# Side-chain changes in a minibinder against the UPF0102 protein U91I_00850

The target was the UPF0102 protein U91I_00850 from Pseudomonadota.

Target sequence: MTRKRRAAETRGRAAELIAALWLTLKGYRVLGQRLRTPFGEVDLAAWKQGVLVIVEVKARKTYDAGAYAVHPQAQQRIGRAAEVLAGRWRLNSAPIRFDLIVVGAGLLPKHERAAWMIEPRR

Starting binder sequence: QIDLSKYFKELAKALEKAVKKGEKSFLIQLSFLKKNEKALREAFGKGYDEQKKRLEEQVKAAQ

Backbone model:
Amino acid sequence: MTRKRRAAETRGRAAELIAALWLTLKGYRVLGQRLRTPFGEVDLAAWKQGVLVIVEVKARKTYDAGAYAVHPQAQQRIGRAAEVLAGRWRLNSAPIRFDLIVVGAGLLPKHERAAWMIEPRR
Amino acid sequence: QIDLSKYFKELAKALEKAVKKGEKSFLIQLSFLKKNEKALREAFGKGYDEQKKRLEEQVKAAQ
């Protein structure tokens, strides 16, 4: 079991910690990390100036244009998870923004605000 | 404009090591903020002060 925790998992966990620190340094209030919902886990949720921000974190050895895109199926899952979190915190009337933070070895965190939009289901 | 990339590179290495060993990451983060106070405060302003305060509170609660 413990050996199945690969170097990639350790890098991913460290990347999430760096992303959370980066957000707080930039004035976001981190509401939670690794938040479980019926639609899956959300890496980070944060709040700033009336906006609920849902953040996907990618750990990479180098930045790679396009390699960090979140697949449409993952975008829809995260969107449903975001609505659950908004309800949990009674933030249903707030706009929801979906961000991407890429953390690469030897590189400054790259924070892409509004990295994707959620298409309505149904 | 301050180039923070080498600071965050060193932080990433320290955090990966701490995660692998199961050590408390907030100690590493607080050390990082204290060691690099001038550069980080210049780059992040109030965000630096607020995060340092939160990390100091975590250290106090763990004592």

All structures and outcomes here were predicted by computation, and none was measured.

## 1. F44Y

Phe44, in the binder's second helix, lay against the target's Trp22, Leu25 and Lys26. Its mutation to tyrosine was strongly disfavored by the calculation. Tyr44 hydrogen-bonded to Trp22 and kept Leu25 but lost Lys26, suggesting that accommodating the hydroxyl cost more in nonpolar packing than the bond returned.

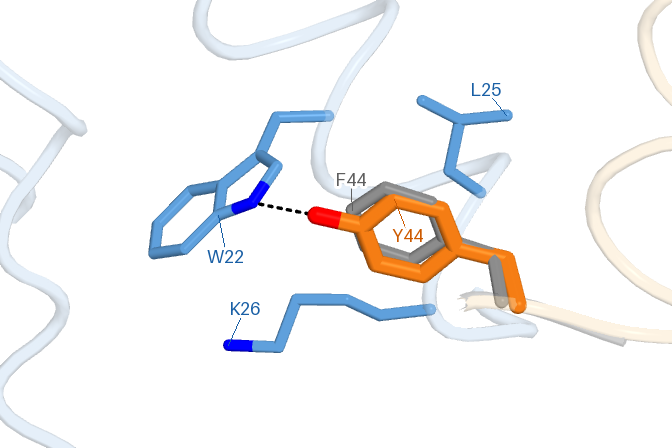
F44Y beside target Trp22, Leu25 and Lys26, with the old side chain gray, the new one orange and target residues blue. Throughout, dashed lines are the polar contacts of just the one model drawn; only those that persist from model to model count as bonds in the text.

## 2. K24P

Binder Lys24 sat in a loop and had no persistent contact with the target. The proline variant ranked better and became the running best. Pro24 made no lasting contact either, so the interface did not explain the gain. Proline restricts the backbone and may have steadied the turn between the first two helices.

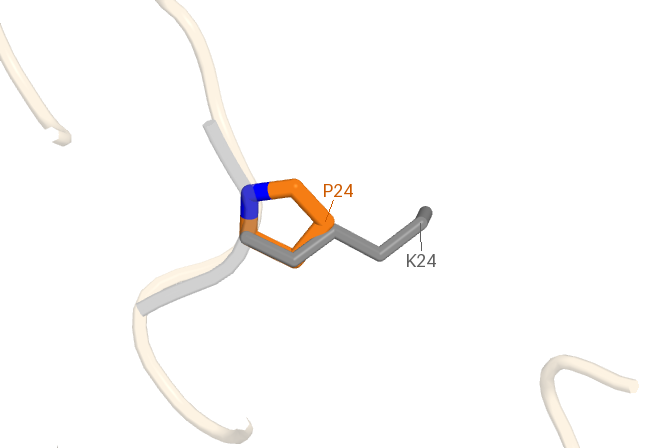
K24P, with no target residue near enough to draw.

## 3. L4F/F8E/F44Y

In the binder's first helix, Leu4 touched target Leu108, and Phe8 touched Trp22, Leu108 and Pro109. Mutating both along with Phe44 gave a variant that underperformed badly in silico.

Phe4 kept Leu108, and Tyr44 behaved as before. Glu8 hydrogen-bonded to the target backbone at Gly104 and Leu107 but gave up Trp22 and Pro109. Elsewhere, binder Leu11 gained Ile18 while binder Phe32 lost Leu21. A carboxylate probably suited this nonpolar patch poorly, although F44Y had been very costly by itself.

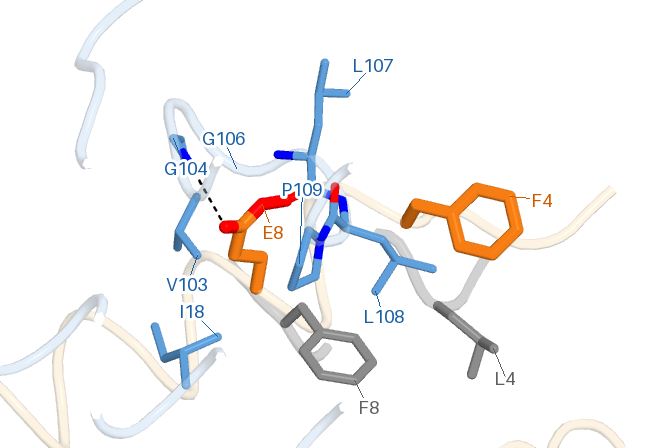
F8E and L4F with target Ile18, Gly104, Leu107, Leu108 and Pro109.

## 4. L4Y

Binder Leu4, the neighbor of target Leu108, was next changed to tyrosine alone. This variant ranked far worse than the running best. Tyr4 still met Leu108, but the hydrogen bond from binder Gln51 to target Thr24 disappeared. The larger ring may have shifted how the whole binder sat.

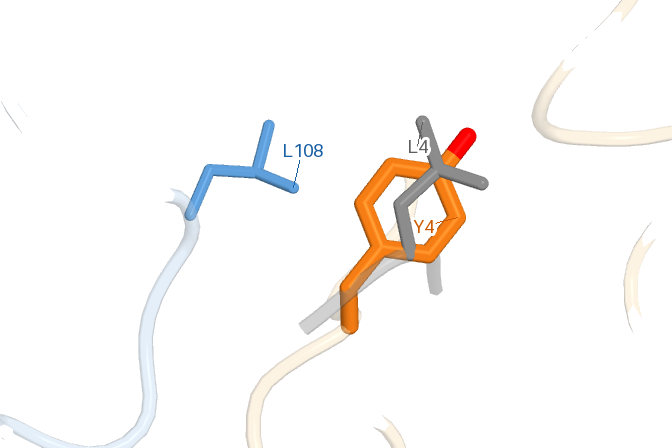
L4Y beside target Leu108.

## 5. K9R/K20R/G47A

Binder Lys9 rested against target Gly106, Lys20 grazed Thr10, and Gly47, in the third helix, grazed Thr24 and Leu25. The variant ranked about level with the running best and was not kept. Arg9 added a hydrogen bond to the Gly106 backbone, Arg20 stayed peripheral, and Ala47 settled against Leu25. These conservative mutations were tolerated together, but their extra contacts brought no net gain.

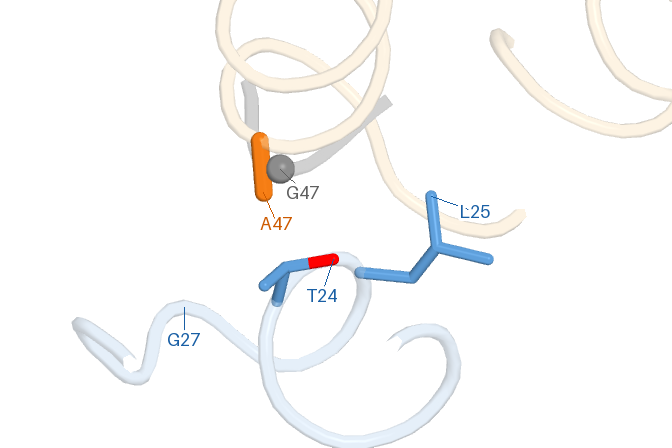
G47A with target Thr24, Leu25 and Gly27.

## 6. F44K

Lysine replaced the binder's Phe44, removing the ring that covered target Trp22, Leu25 and Lys26. The calculation disfavored this mutation heavily, and the binder could not be placed reliably. A flexible cation was probably a poor substitute on a largely nonpolar surface, especially beside another lysine.

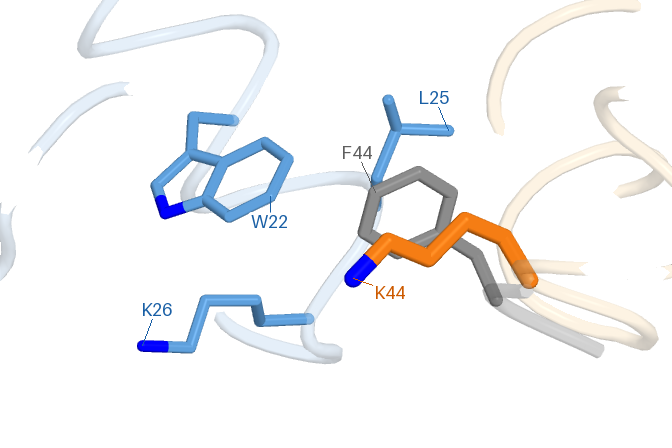
F44K with target Trp22, Leu25 and Lys26.

## 7. E16K/L33A/Y48G

Binder Glu16 contacted target Thr10, Arg11 and Ala14, while Leu33 and Tyr48 only brushed Leu25. The variant ranked far worse, with no dependable model of the complex. Charge reversal near Arg11, loss of nonpolar bulk and a helix-weakening glycine were all plausible causes that this variant could not separate.

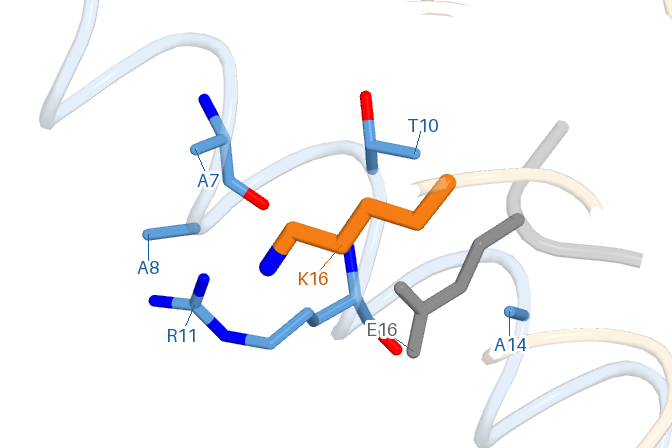
E16K, overlaid on the earlier design's pose, with target Thr10, Arg11 and Ala14.

## 8. K20L/S25W/Q51Y

Binder Lys20 skirted target Thr10, and Ser25 touched Leu17. Gln51 lay against target Leu21, Thr24 and Leu25 and hydrogen-bonded to Thr24. In silico, the triple variant underperformed by a wide margin.

Leu20 remained marginal, Trp25 stayed on Leu17, and binder Gln29 gained a hydrogen bond to the Leu17 backbone. Tyr51, however, lost both the Thr24 bond and Leu25, and binder Phe44 lost Lys26. The added rings may have crowded the target helix.

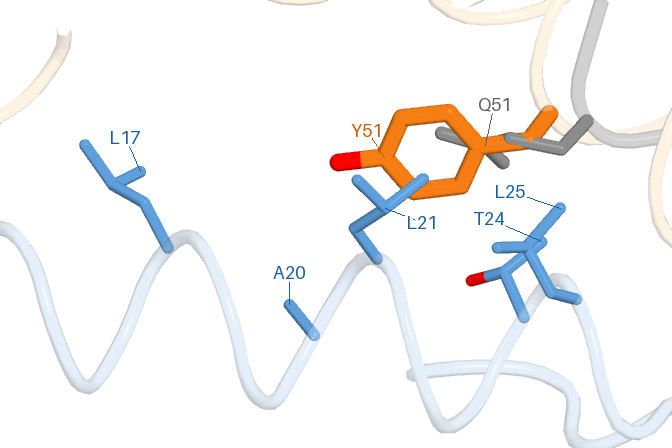
Q51Y with target Leu21, Thr24 and Leu25.

## 9. E16K/S25N/R54L

The E16K mutation, at the binder position touching target Thr10, Arg11 and Ala14, was combined with changes at Ser25, against Leu17, and Arg54, just within reach of Thr24. The variant ranked worse. Asn25 and Leu54 reproduced the old contacts, whereas Lys16 retained only Thr10. Repulsion from Arg11 was a likely contributor, though it was not tested alone.

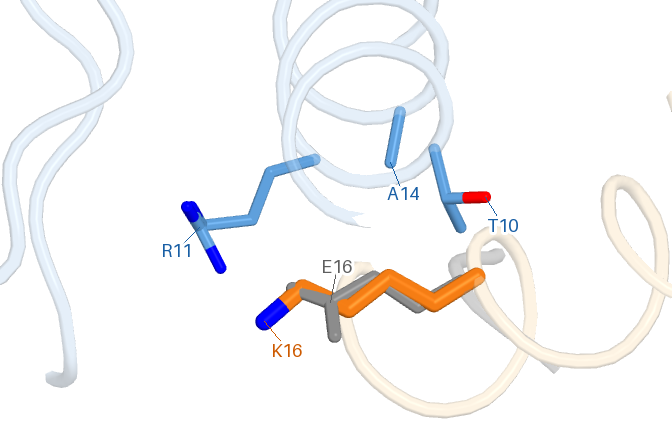
E16K near target Thr10, Arg11 and Ala14.

## 10. Y48K

Tyr48, in the binder's third helix, made only glancing contact with target Leu25. Lysine here was sharply disfavored by the calculation, which found no reliable binding arrangement. So light a contact hardly explained the result. The ring may have supported the binder's own fold, which would also fit variant 7, where glycine replaced it.

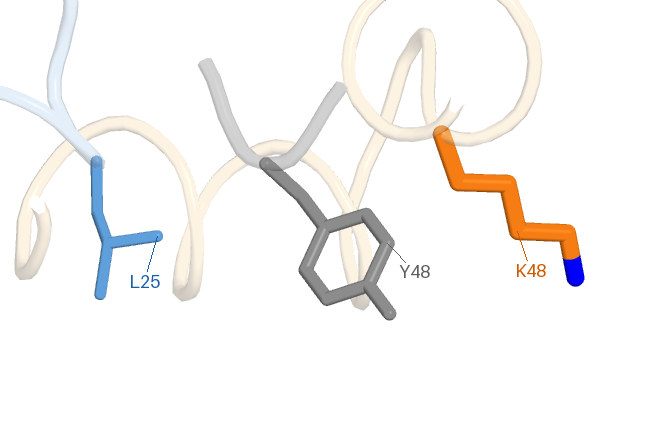
Y48K, overlaid on the earlier design's pose, beside target Leu25.

## 11. L4M/K9S/E16D

These mutations altered the binder's first helix at Leu4, against target Leu108; Lys9, against Gly106; and Glu16, against Thr10, Arg11 and Ala14. Together they ranked much worse.

Met4 kept Leu108 and binder Lys20 closed on Thr10, but Ser9 lost Gly106, and Asp16 merely grazed Thr10 and Ala14. Aspartate preserved the charge without contacting Arg11, suggesting that reach mattered as well.

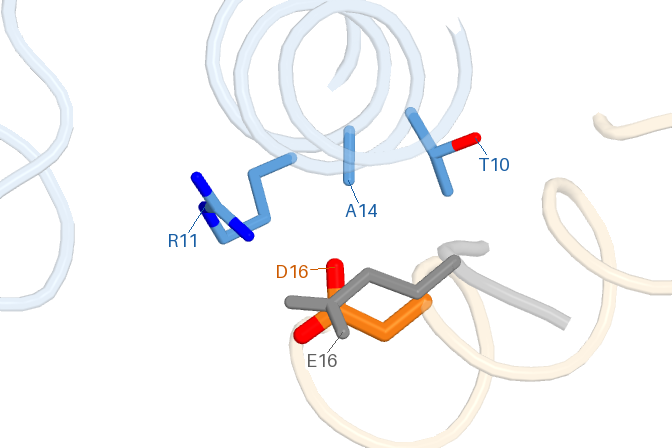
E16D with target Thr10, Arg11 and Ala14.

## 12. K9G/A14E/V19F

Binder Lys9 touched target Gly106, and Val19 touched Thr10 and Arg13, while the binder's Ala14 had no regular partner. The variant underperformed severely in silico.

Phe19 extended to target Ala14 and Leu17, and binder Ser5 and Leu11 gained Leu108 and Ile18, respectively. However, binder Ser25 lost Leu17, Gly9 scarcely reached Gly106, and Glu14 found no partner. An oversized ring or a glycine within the helix could have outweighed the new contacts.

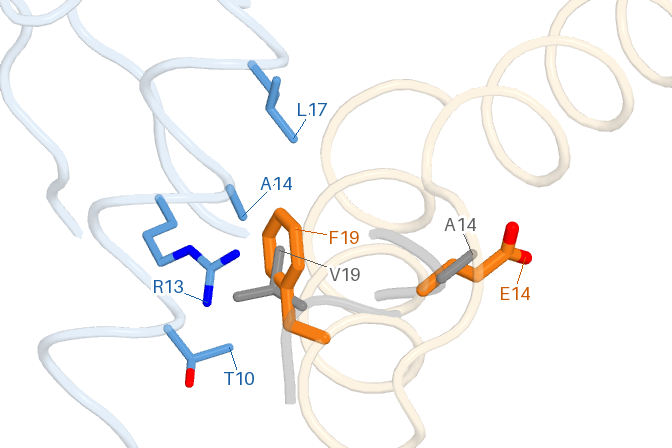
V19F and A14E with target Thr10, Arg13, Ala14 and Leu17.

## 13. Q29I

Gln29, in the binder's second helix, lightly touched target Leu17 and Leu21. With isoleucine there, the ranking was essentially unchanged, and the running best stood. Ile29 made firmer contact with Leu21, a reasonable nonpolar pairing that apparently added little at this position.

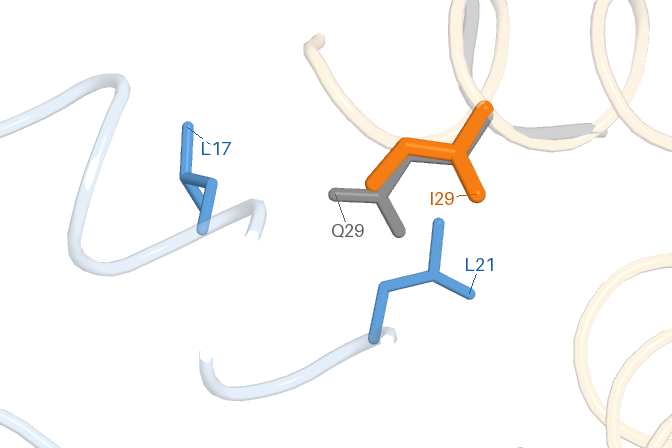
Q29I with target Leu17 and Leu21.

## 14. K9L/V19S/Q29M

The binder residues changed were Lys9, beside target Gly106; Val19, against Thr10 and Arg13; and Gln29, at the fringe of Leu17 and Leu21. The calculation strongly disfavored the combination.

Met29 engaged Leu21 and binder Leu11 gained Ile18, but Leu9 left Gly106 and Ser19 retained only a faint touch on Thr10. The losses along the first helix probably dominated.

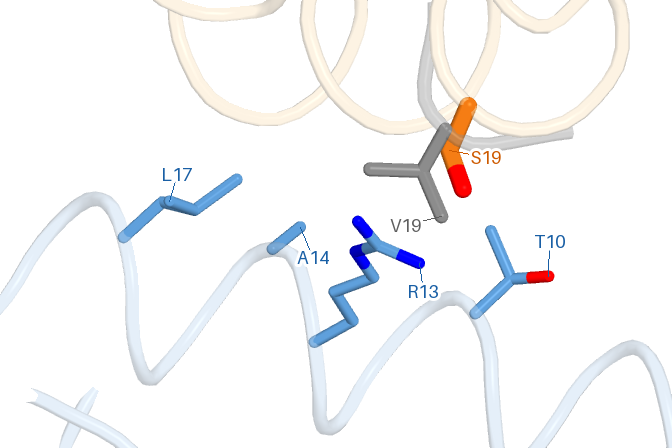
V19S with target Thr10, Arg13, Ala14 and Leu17.

## 15. L4W

Tryptophan was placed at binder Leu4, opposite target Leu108. It ranked far worse, even though Trp4 kept that contact and binder Ser5 gained a hydrogen bond to the Gly106 backbone. The contacts did not account for the drop, but together with L4Y it suggested that large rings fitted this position poorly.

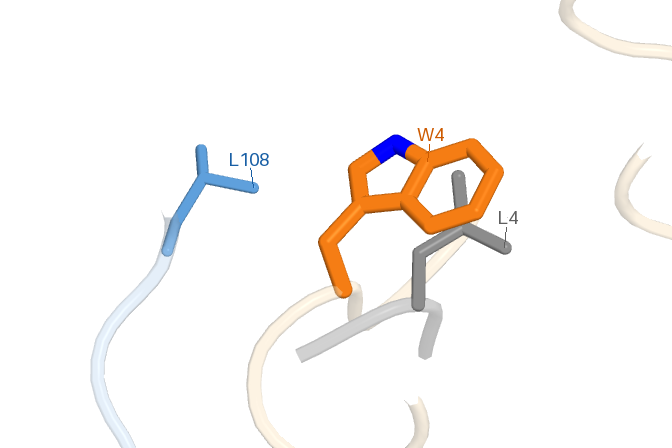
L4W beside target Leu108.

## 16. V19I/A43Q/K53A

Binder Val19 contacted target Thr10 and Arg13, whereas Ala43 and Lys53 had no consistent target contacts. This variant outperformed the running best in silico and replaced it, carrying all three mutations forward with K24P.

Ile19 kept valine's partners and added target Ala14 and Leu17, while binder Leu11 gained Ile18. Gln43 and Ala53 stayed off the interface. Isoleucine may have filled the site without phenylalanine's bulk, but the other two mutations could have helped through the fold, so the credit could not be assigned.

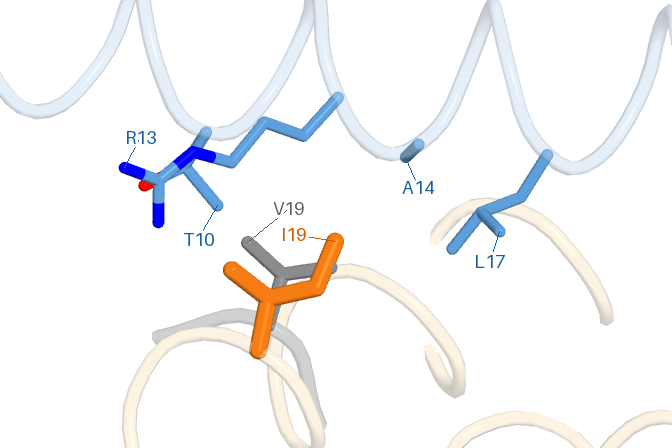
V19I with target Thr10, Arg13, Ala14 and Leu17.

## 17. K9Q/E16H/G47F

In the new running best, binder Lys9 touched target Gly106, Glu16 touched Thr10 and Arg11, and Gly47 brushed Thr24 and Leu25. The variant ranked worse.

Gln9 and His16 preserved their predecessors' contacts. Phe47 spread over target Leu25, Lys26 and Gly27, while binder Phe44 lost Lys26. The new ring may have competed with Phe44, and histidine lacked the negative charge that could complement Arg11.

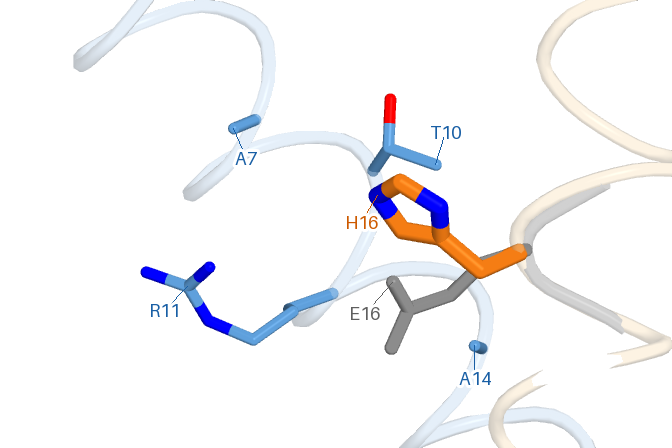
E16H near target Thr10, Arg11 and Ala14.

## 18. L11V/L15I/L33K

Three binder leucines were mutated: Leu11, against target Ile18; Leu15, against Leu17 and Ile18; and Leu33, lightly touching Leu25. The variant was heavily disfavored by the calculation and could not be positioned with confidence. Beta-branched residues suit helices less well than leucine, and Lys33 put a charge near nonpolar surface, so either the fold or the interface may have suffered.

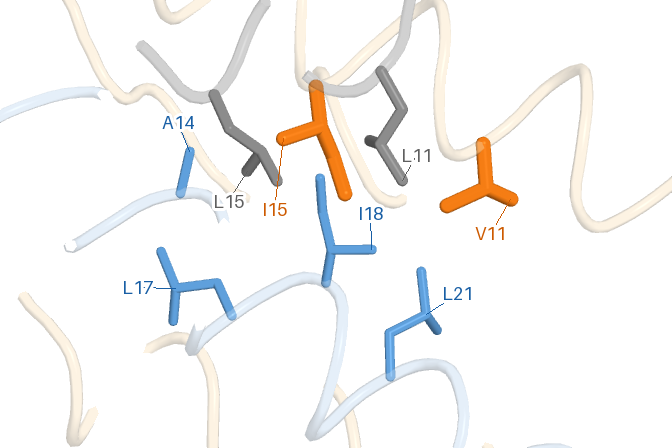
L15I and L11V with target Leu17, Ile18 and Leu21.

## 19. K9P/A12K/E16H

Binder Lys9 lay by target Gly106, Ala12 grazed Ala14 and Ile18, and Glu16 met Thr10 and Arg11. This combination underperformed markedly in silico.

Pro9 shifted to Leu107, His16 kept its partners, and binder Leu33 gained Leu21. Lys12 contacted Ile18, which binder Leu11 lost. Proline probably distorted the first helix, and lysine may have intruded on the nonpolar contact.

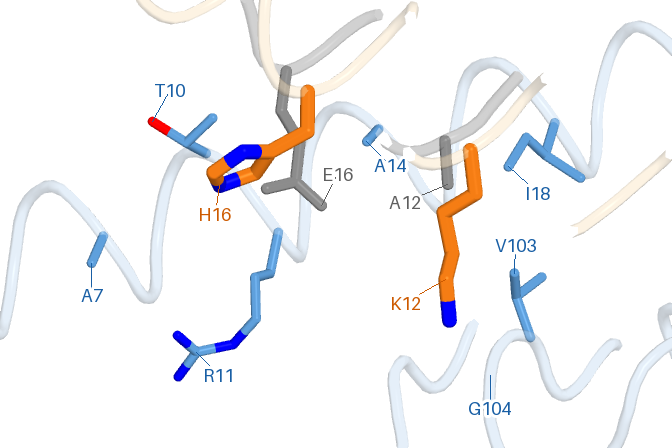
E16H and A12K with target Thr10, Arg11, Ala14 and Ile18.

## The final design and the target's preferences

The best design overall was variant 16, V19I/K24P/A43Q/K53A. It ranked better than the starting binder, and its interface was predicted with confidence.

Final sequence: QIDLSKYFKELAKALEKAIKKGEPSFLIQLSFLKKNEKALREQFGKGYDEQKARLEEQVKAAQ

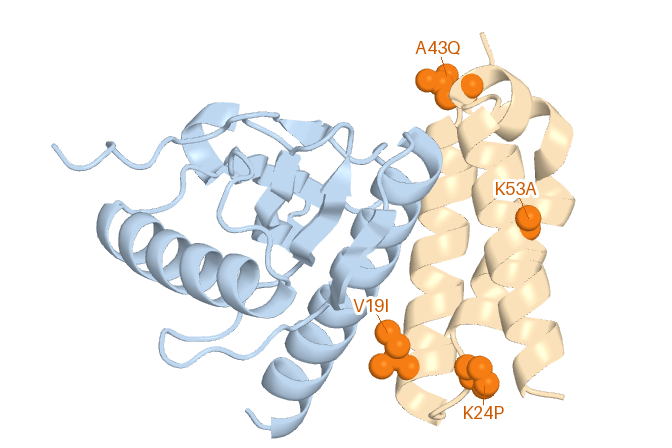
The final complex, with the target pale blue, the binder pale orange and side chains that differ from the start shown as orange spheres.

The predictions favored nonpolar coverage of the target helix from Leu17 to Leu25 and of the loop around Leu108. Binder Phe8 bridged the two regions, Leu11 and Leu15 covered Ile18, and Phe32 met Leu21. Single mutations supported phenylalanine at 44, leucine at 4 and tyrosine at 48 over the alternatives tried.

Evidence from combined mutations was less direct. It pointed to a medium-sized aliphatic residue at binder position 19, glutamate at 16 near target Arg11, a long polar side chain at 9 by Gly106, and glutamine at 51 to hydrogen-bond with Thr24. Away from the interface, proline was favored in the loop at binder position 24.

The calculations argued against large rings at binder position 4, a hydroxyl or positive charge at 44, lysine at 48 and, less certainly, glycine or proline introduced within helices. Extra contacts and hydrogen bonds often brought no predicted benefit, particularly when existing packing was lost.